The target is a Dabb family protein from Bacteroidota.

Target sequence: MSIDLSKDGSSFVHHVFFYLKNPDNASAAEQLIDGLKKLTQVPTIQYYHIGLPAPTDRDVILGDYSISWLCLFKNLEEEEIYQSHPIHLKFIEECAHLWEKVEVFDSI

Starting nanobody, numbered sequentially along the chain: DVQLVESGGGLVQPGGSLRLSCAASGFTFGDAMMGWFRQAPGKEREFIGAINLKYSIIYYAISERGRFTISRDNSKNTLYLQMNSLRPEDTAVYYCAASEILFGAYRSPGFYAYWGQGTLVTVSS

Folding the sequences together gives this model.
Amino acid sequence: MSIDLSKDGSSFVHHVFFYLKNPDNASAAEQLIDGLKKLTQVPTIQYYHIGLPAPTDRDVILGDYSISWLCLFKNLEEEEIYQSHPIHLKFIEECAHLWEKVEVFDSI
Amino acid sequence: DVQLVESGGGLVQPGGSLRLSCAASGFTFGDAMMGWFRQAPGKEREFIGAINLKYSIIYYAISERGRFTISRDNSKNTLYLQMNSLRPEDTAVYYCAASEILFGAYRSPGFYAYWGQGTLVTVSS
Repeated sequence: MSIDLSKDGSSFVHHVFFYLKNPDNASAAEQLIDGLKKLTQVPTIQYYHIGLPAPTDRDVILGDYSISWLCLFKNLEEEEIYQSHPIHLKFIEECAHLWEKVEVFDSI
Repeated sequence: DVQLVESGGGLVQPGGSLRLSCAASGFTFGDAMMGWFRQAPGKEREFIGAINLKYSIIYYAISERGRFTISRDNSKNTLYLQMNSLRPEDTAVYYCAASEILFGAYRSPGFYAYWGQGTLVTVSS
């Protein structure tokens, strides 16, 4: 998957941080990651990254989340298609019980 | 009979903080998408953030750079917007909005069926 960014580019960044109810439970984290792997099949996703907090601890770093999900889309409209896509709705239905909250940051 | 009532607006100095409230009634609070928008004079309504109350998913426009936080109190059917490090360009009427549709174009004002009256925030030295 490749990205073509320019100063007038159309890339839409959708960055999601999951806070698990039980962050020390390896099975819960594994279930969420497996769900995210299925979520990658939404056809409007141009690039994705599934990550864990990096081993960094400077005061400005917010590292108290459990799992990071980063997506790039061509534009806002394609992220909106992702939002209502059946694969995304199924991910929410199957995995929402795992987290206490999710925070989403969108940028262009 | 759906009502959204914003409060907490006012005059604040640059660098200050303000917490807006949105009291909601007339729908099942936990089954809604709720959003915060603002409109400065001469500008279009701007998306600030939203929360999917059913699944506890909070969305932020990244332009706020972590200055704004959305939270809720389910026992009071109330949505909050905490605004820190306020700047003169934050001066606007702030609106609370709600939709019983849980997924879609939540950044668009047209997604939301119900709107509050707005509360004015003025940031001035």

The structures and binding effects here are all computed, so treat them as plausible estimates rather than measurements.

## Round 1: I57F

I57F, in the binder's CDR2, is predicted to diminish binding sharply. The isoleucine rests against the target's W99 and V102, whereas the phenylalanine variant cannot be reliably placed on the target. The ring may be too bulky for this spot, and the starting design remains the current lead.

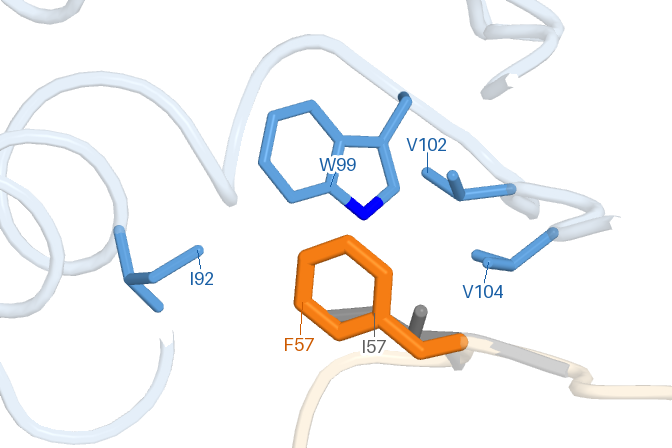
I57F, with the old side chain in gray, the new one in orange and target residues I92, W99, V102 and V104 in blue. Dashes in these pictures mark polar contacts in a single prediction; a bond that most other predictions lack is treated as absent in the text.

## Round 2: Y59L

Further along CDR2, Y59L is predicted to diminish binding and is dropped. Both side chains touch the target's V104, so the contacts alone don't explain the loss. Perhaps a flat ring covers that valine better than a branched chain.

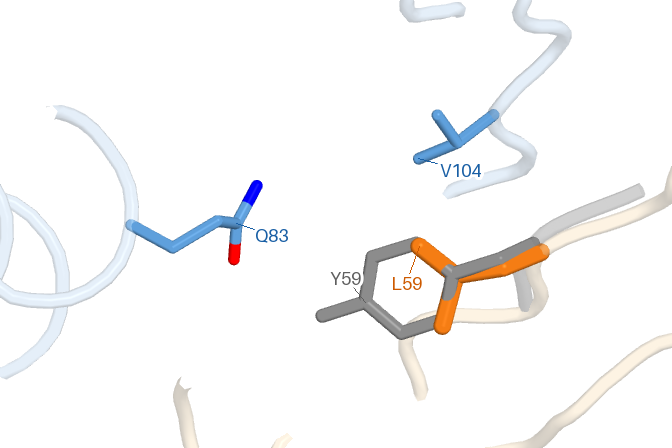
Y59L beside target residues Q83 and V104.

## Round 3: R107N

The CDR3 edit R107N is predicted to boost binding and enters the current lead. Arginine lies against the target's L76 and forms salt bridges with its E79 and D106, while asparagine only grazes target residues F12, L76, E80 and D106. Meanwhile, the binder's Y106 gains a hydrogen bond to target E79. My reading is that the long arginine, despite its complementary charge, keeps its neighbours from settling into place.

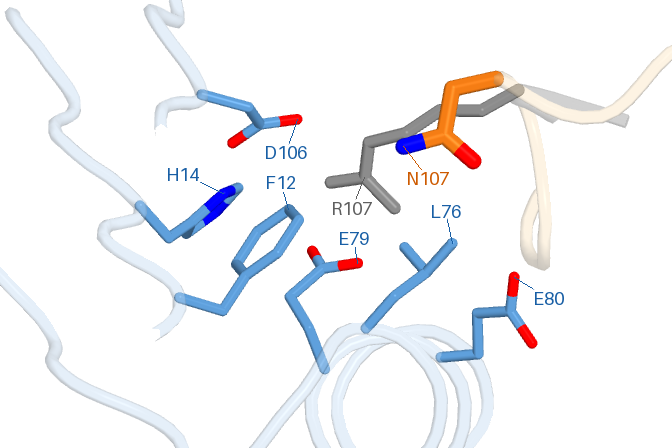
R107N among target residues F12, H14, L76, E79, E80 and D106.

## Round 4: Y106F

Next door, Y106F is predicted to diminish binding greatly, so the tyrosine stays. It leans on the target's Q83 and hydrogen-bonds to target E79 and D106; with phenylalanine, no dependable binding arrangement emerges. Since only the hydroxyl is removed, its bonding to this acidic patch probably anchors the loop.

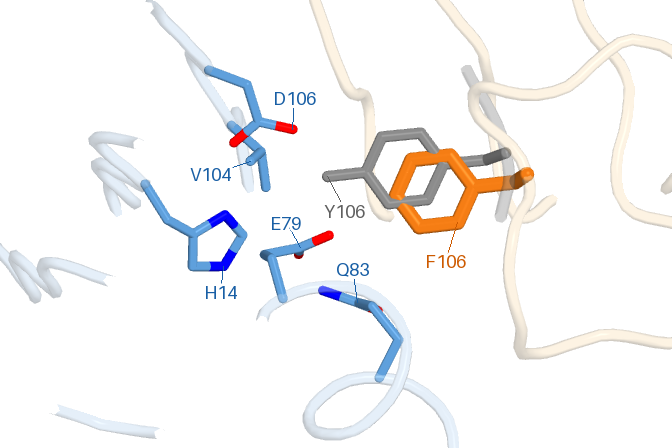
Y106F with target residues H14, E79, Q83, V104 and D106.

## Round 5: A105G

Trimming a methyl from CDR3 with A105G is predicted to boost binding, and the edit joins R107N in the current lead. Alanine presses against the target's E80, which glycine merely brushes, and the binder's S108 now hydrogen-bonds to that glutamate. The extra room or backbone freedom may allow a polar contact better suited to a carboxylate.

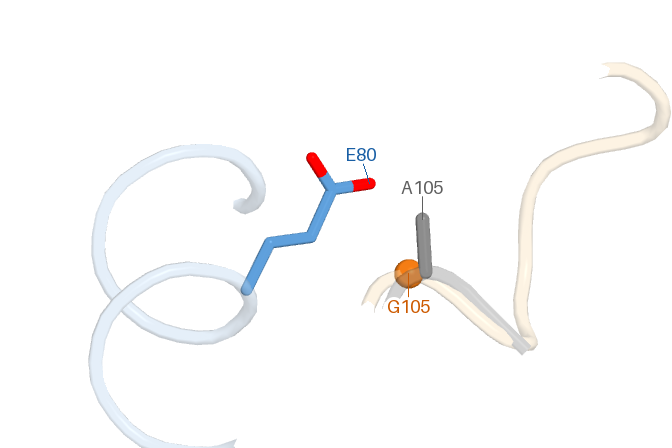
A105G next to target residue E80.

## Round 6: N107R

Restoring arginine with N107R is predicted to diminish binding substantially and is not kept. In the current lead, the asparagine now sits against target L76 and hydrogen-bonds to target D106. Arginine keeps both partners, making a salt bridge with the aspartate. However, the binder's Y60 and I62 lose their backbone hydrogen bonds to that same D106, and its Y106 loses a hydrogen bond to target H14. The charge pair apparently cannot repay the disruption around it.

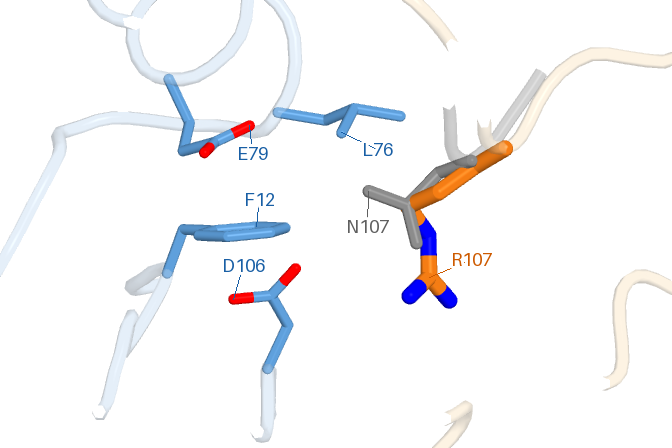
N107R with target residues F12, L76, E79 and D106.

## Round 7: S56G

Back in CDR2, S56G is predicted to diminish binding severely, leaving the current lead unchanged. The serine pairs its backbone with that of V102 in a target strand, and the glycine variant has no reliable placement. Glycine could form the same bond, so I suspect its flexibility destabilizes the conformation needed for pairing.

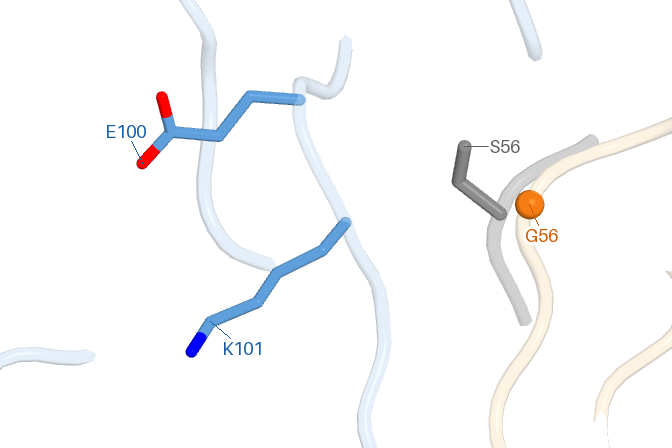
S56G near target residues E100 and K101.

## Round 8: F103L

F103L, in CDR3, is predicted to diminish binding markedly and is set aside. Phenylalanine spans H88, L89 and I92 on a target helix, but leucine reaches only the last two. Hydrophobicity alone seems insufficient without the ring's breadth.

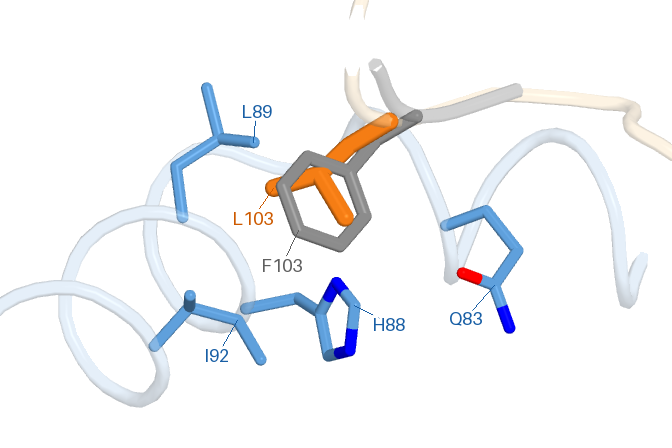
F103L facing target residues Q83, H88, L89 and I92.

## Round 9: I58F

Adding a ring to CDR2 through I58F is predicted to boost binding, so the current lead now carries I58F, A105G and R107N. Isoleucine contributes backbone hydrogen bonds to the target's V102 and V104. Phenylalanine preserves these and also lies against target K101 and E103, probably along the hydrocarbon parts of their side chains. The binder's S56 picks up a contact with K101 too. These gains appear to outweigh binder Y106 losing its hydrogen bond to target H14 and its packing against target D106.

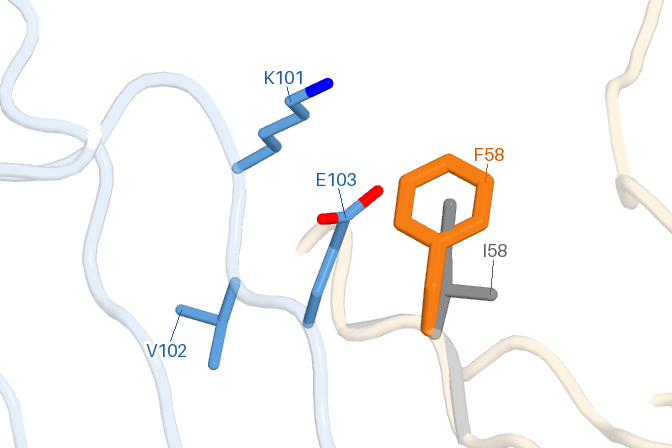
I58F alongside target residues K101, V102 and E103.

## Round 10: F103Y

With F103Y, binding is predicted to diminish steeply, and the phenylalanine is retained. Of the target's H88, L89 and I92, tyrosine contacts only L89. Its hydroxyl may be hard to accommodate, shifting the ring off this largely nonpolar patch.

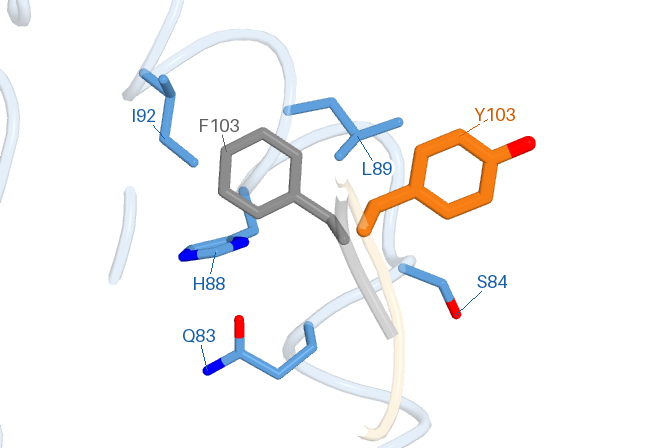
F103Y with target residues Q83, S84, H88, L89 and I92.

## Round 11: Y55W

Enlarging a CDR2 aromatic with Y55W is predicted to diminish binding, so the edit goes no further. Either residue touches the target's I92 and A96 and makes a backbone hydrogen bond to its W99. The contacts offer no explanation, though the bigger ring finds no new partner.

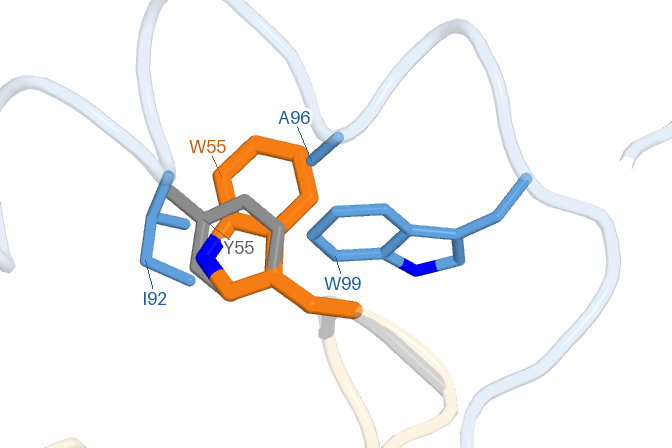
Y55W beside target residues I92, A96 and W99.

## Round 12: I57L

I57L is predicted to diminish binding, and the current lead keeps isoleucine. Leucine still meets the target's W99 and V102, and binder Y106 even recovers its hydrogen bond to target H14 and its packing on target D106. The contacts therefore don't account for the result. Taken with I57F, it suggests a preference for isoleucine's β-branched shape, which also suits a strand.

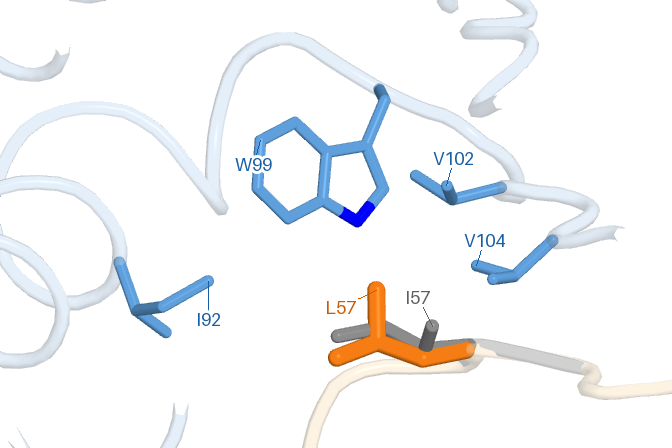
I57L among target residues I92, W99, V102 and V104.

## Round 13: N107K

In CDR3, N107K is predicted to diminish binding strongly and is discarded. Lysine replaces asparagine's hydrogen bond to target D106 with packing and a salt bridge, but leaves target L76. The binder's Y60 also loses its backbone bond to D106. As with arginine, a long cationic side chain seems to interfere with the neighbouring backbone pairing.

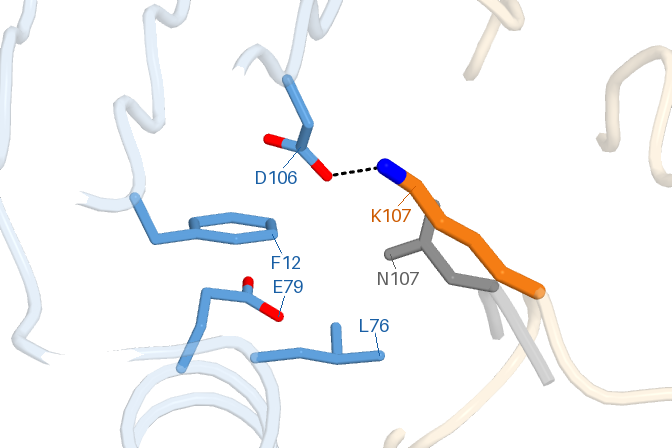
N107K with target residues F12, L76, E79 and D106.

## Round 14: S56F

S56F is predicted to leave binding about the same, so serine stays. Both residues touch the target's K101 and pair through the backbone with its V102. There appears to be room for a ring at this CDR2 position, but little for it to gain.

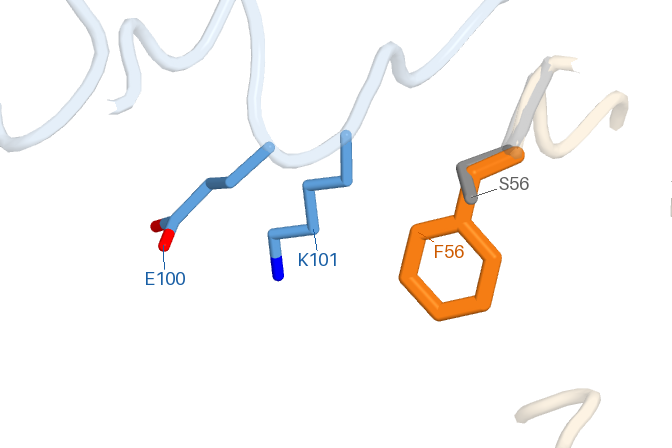
S56F near target residues E100 and K101.

## Round 15: S56T

Predicted binding is essentially unchanged by S56T, which is not adopted. Threonine keeps serine's contacts with target K101 and V102. Elsewhere, binder Y106 regains packing against target D106, while binder F58 loses touch with K101. With serine, threonine and phenylalanine faring alike, glycine's problem looks more like one of backbone behaviour than of a specific missing contact.

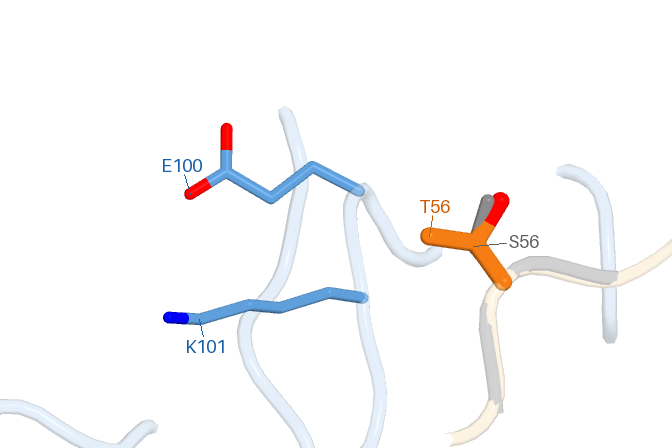
S56T beside target residues E100 and K101.

## Round 16: F58E

F58E is predicted to diminish binding drastically, and the current lead stands. Phenylalanine covers the target's K101 and E103 while its backbone bonds to target V102 and V104; the glutamate variant yields no trustworthy complex. Glutamate could in principle pair with the lysine, but lost nonpolar surface and repulsion from E103 may dominate.

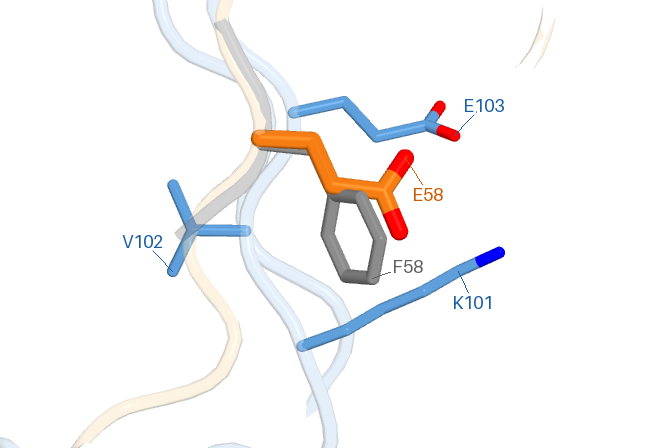
F58E laid onto the earlier design's pose, with target residues K101, V102 and E103.

## What the predictions favor

The best design overall combines I58F, A105G and R107N, which together are predicted to boost binding greatly over the start, with a confidently modelled interface.

Final sequence: DVQLVESGGGLVQPGGSLRLSCAASGFTFGDAMMGWFRQAPGKEREFIGAINLKYSIFYYAISERGRFTISRDNSKNTLYLQMNSLRPEDTAVYYCAASEILFGGYNSPGFYAYWGQGTLVTVSS

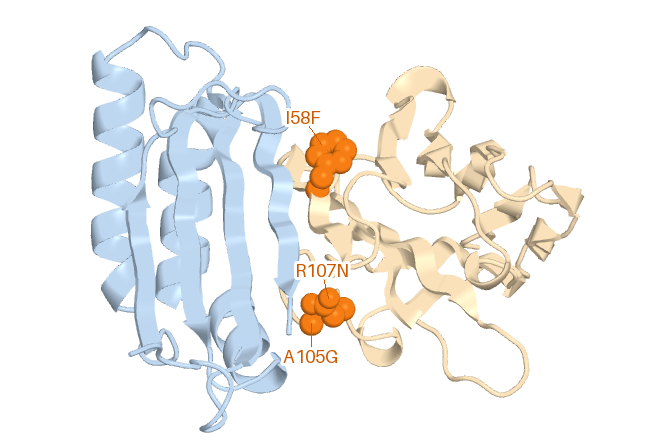
The whole final complex, with the target in pale blue, the binder in pale orange and the side chains that differ from the start as orange spheres.

The predictions favor a binder that pairs its backbone along the target's strand from V102 to D106, using CDR2 positions 56 and 58 and framework positions 60 and 62. Along this stretch of the binder, they prefer isoleucine at 57, phenylalanine at 58 and tyrosine at 55 and 59, while 56 accepts serine, threonine or phenylalanine. The binder's Y60, I62 and R65 also rest against target F105, though no edit tests them.

In CDR3, the favored residues are phenylalanine at 103 to span the target's helix, glycine at 105, tyrosine at 106 to offer the acidic patch a hydroxyl, and a compact, neutral asparagine at 107.

The models argue against glycine at binder position 56, glutamate at 58, and even conservative swaps at 55, 57, 59, 103 and 106. They also disfavor arginine or lysine at 107: however inviting the nearby acids look, preserving the backbone pairing appears to matter more than adding a salt bridge.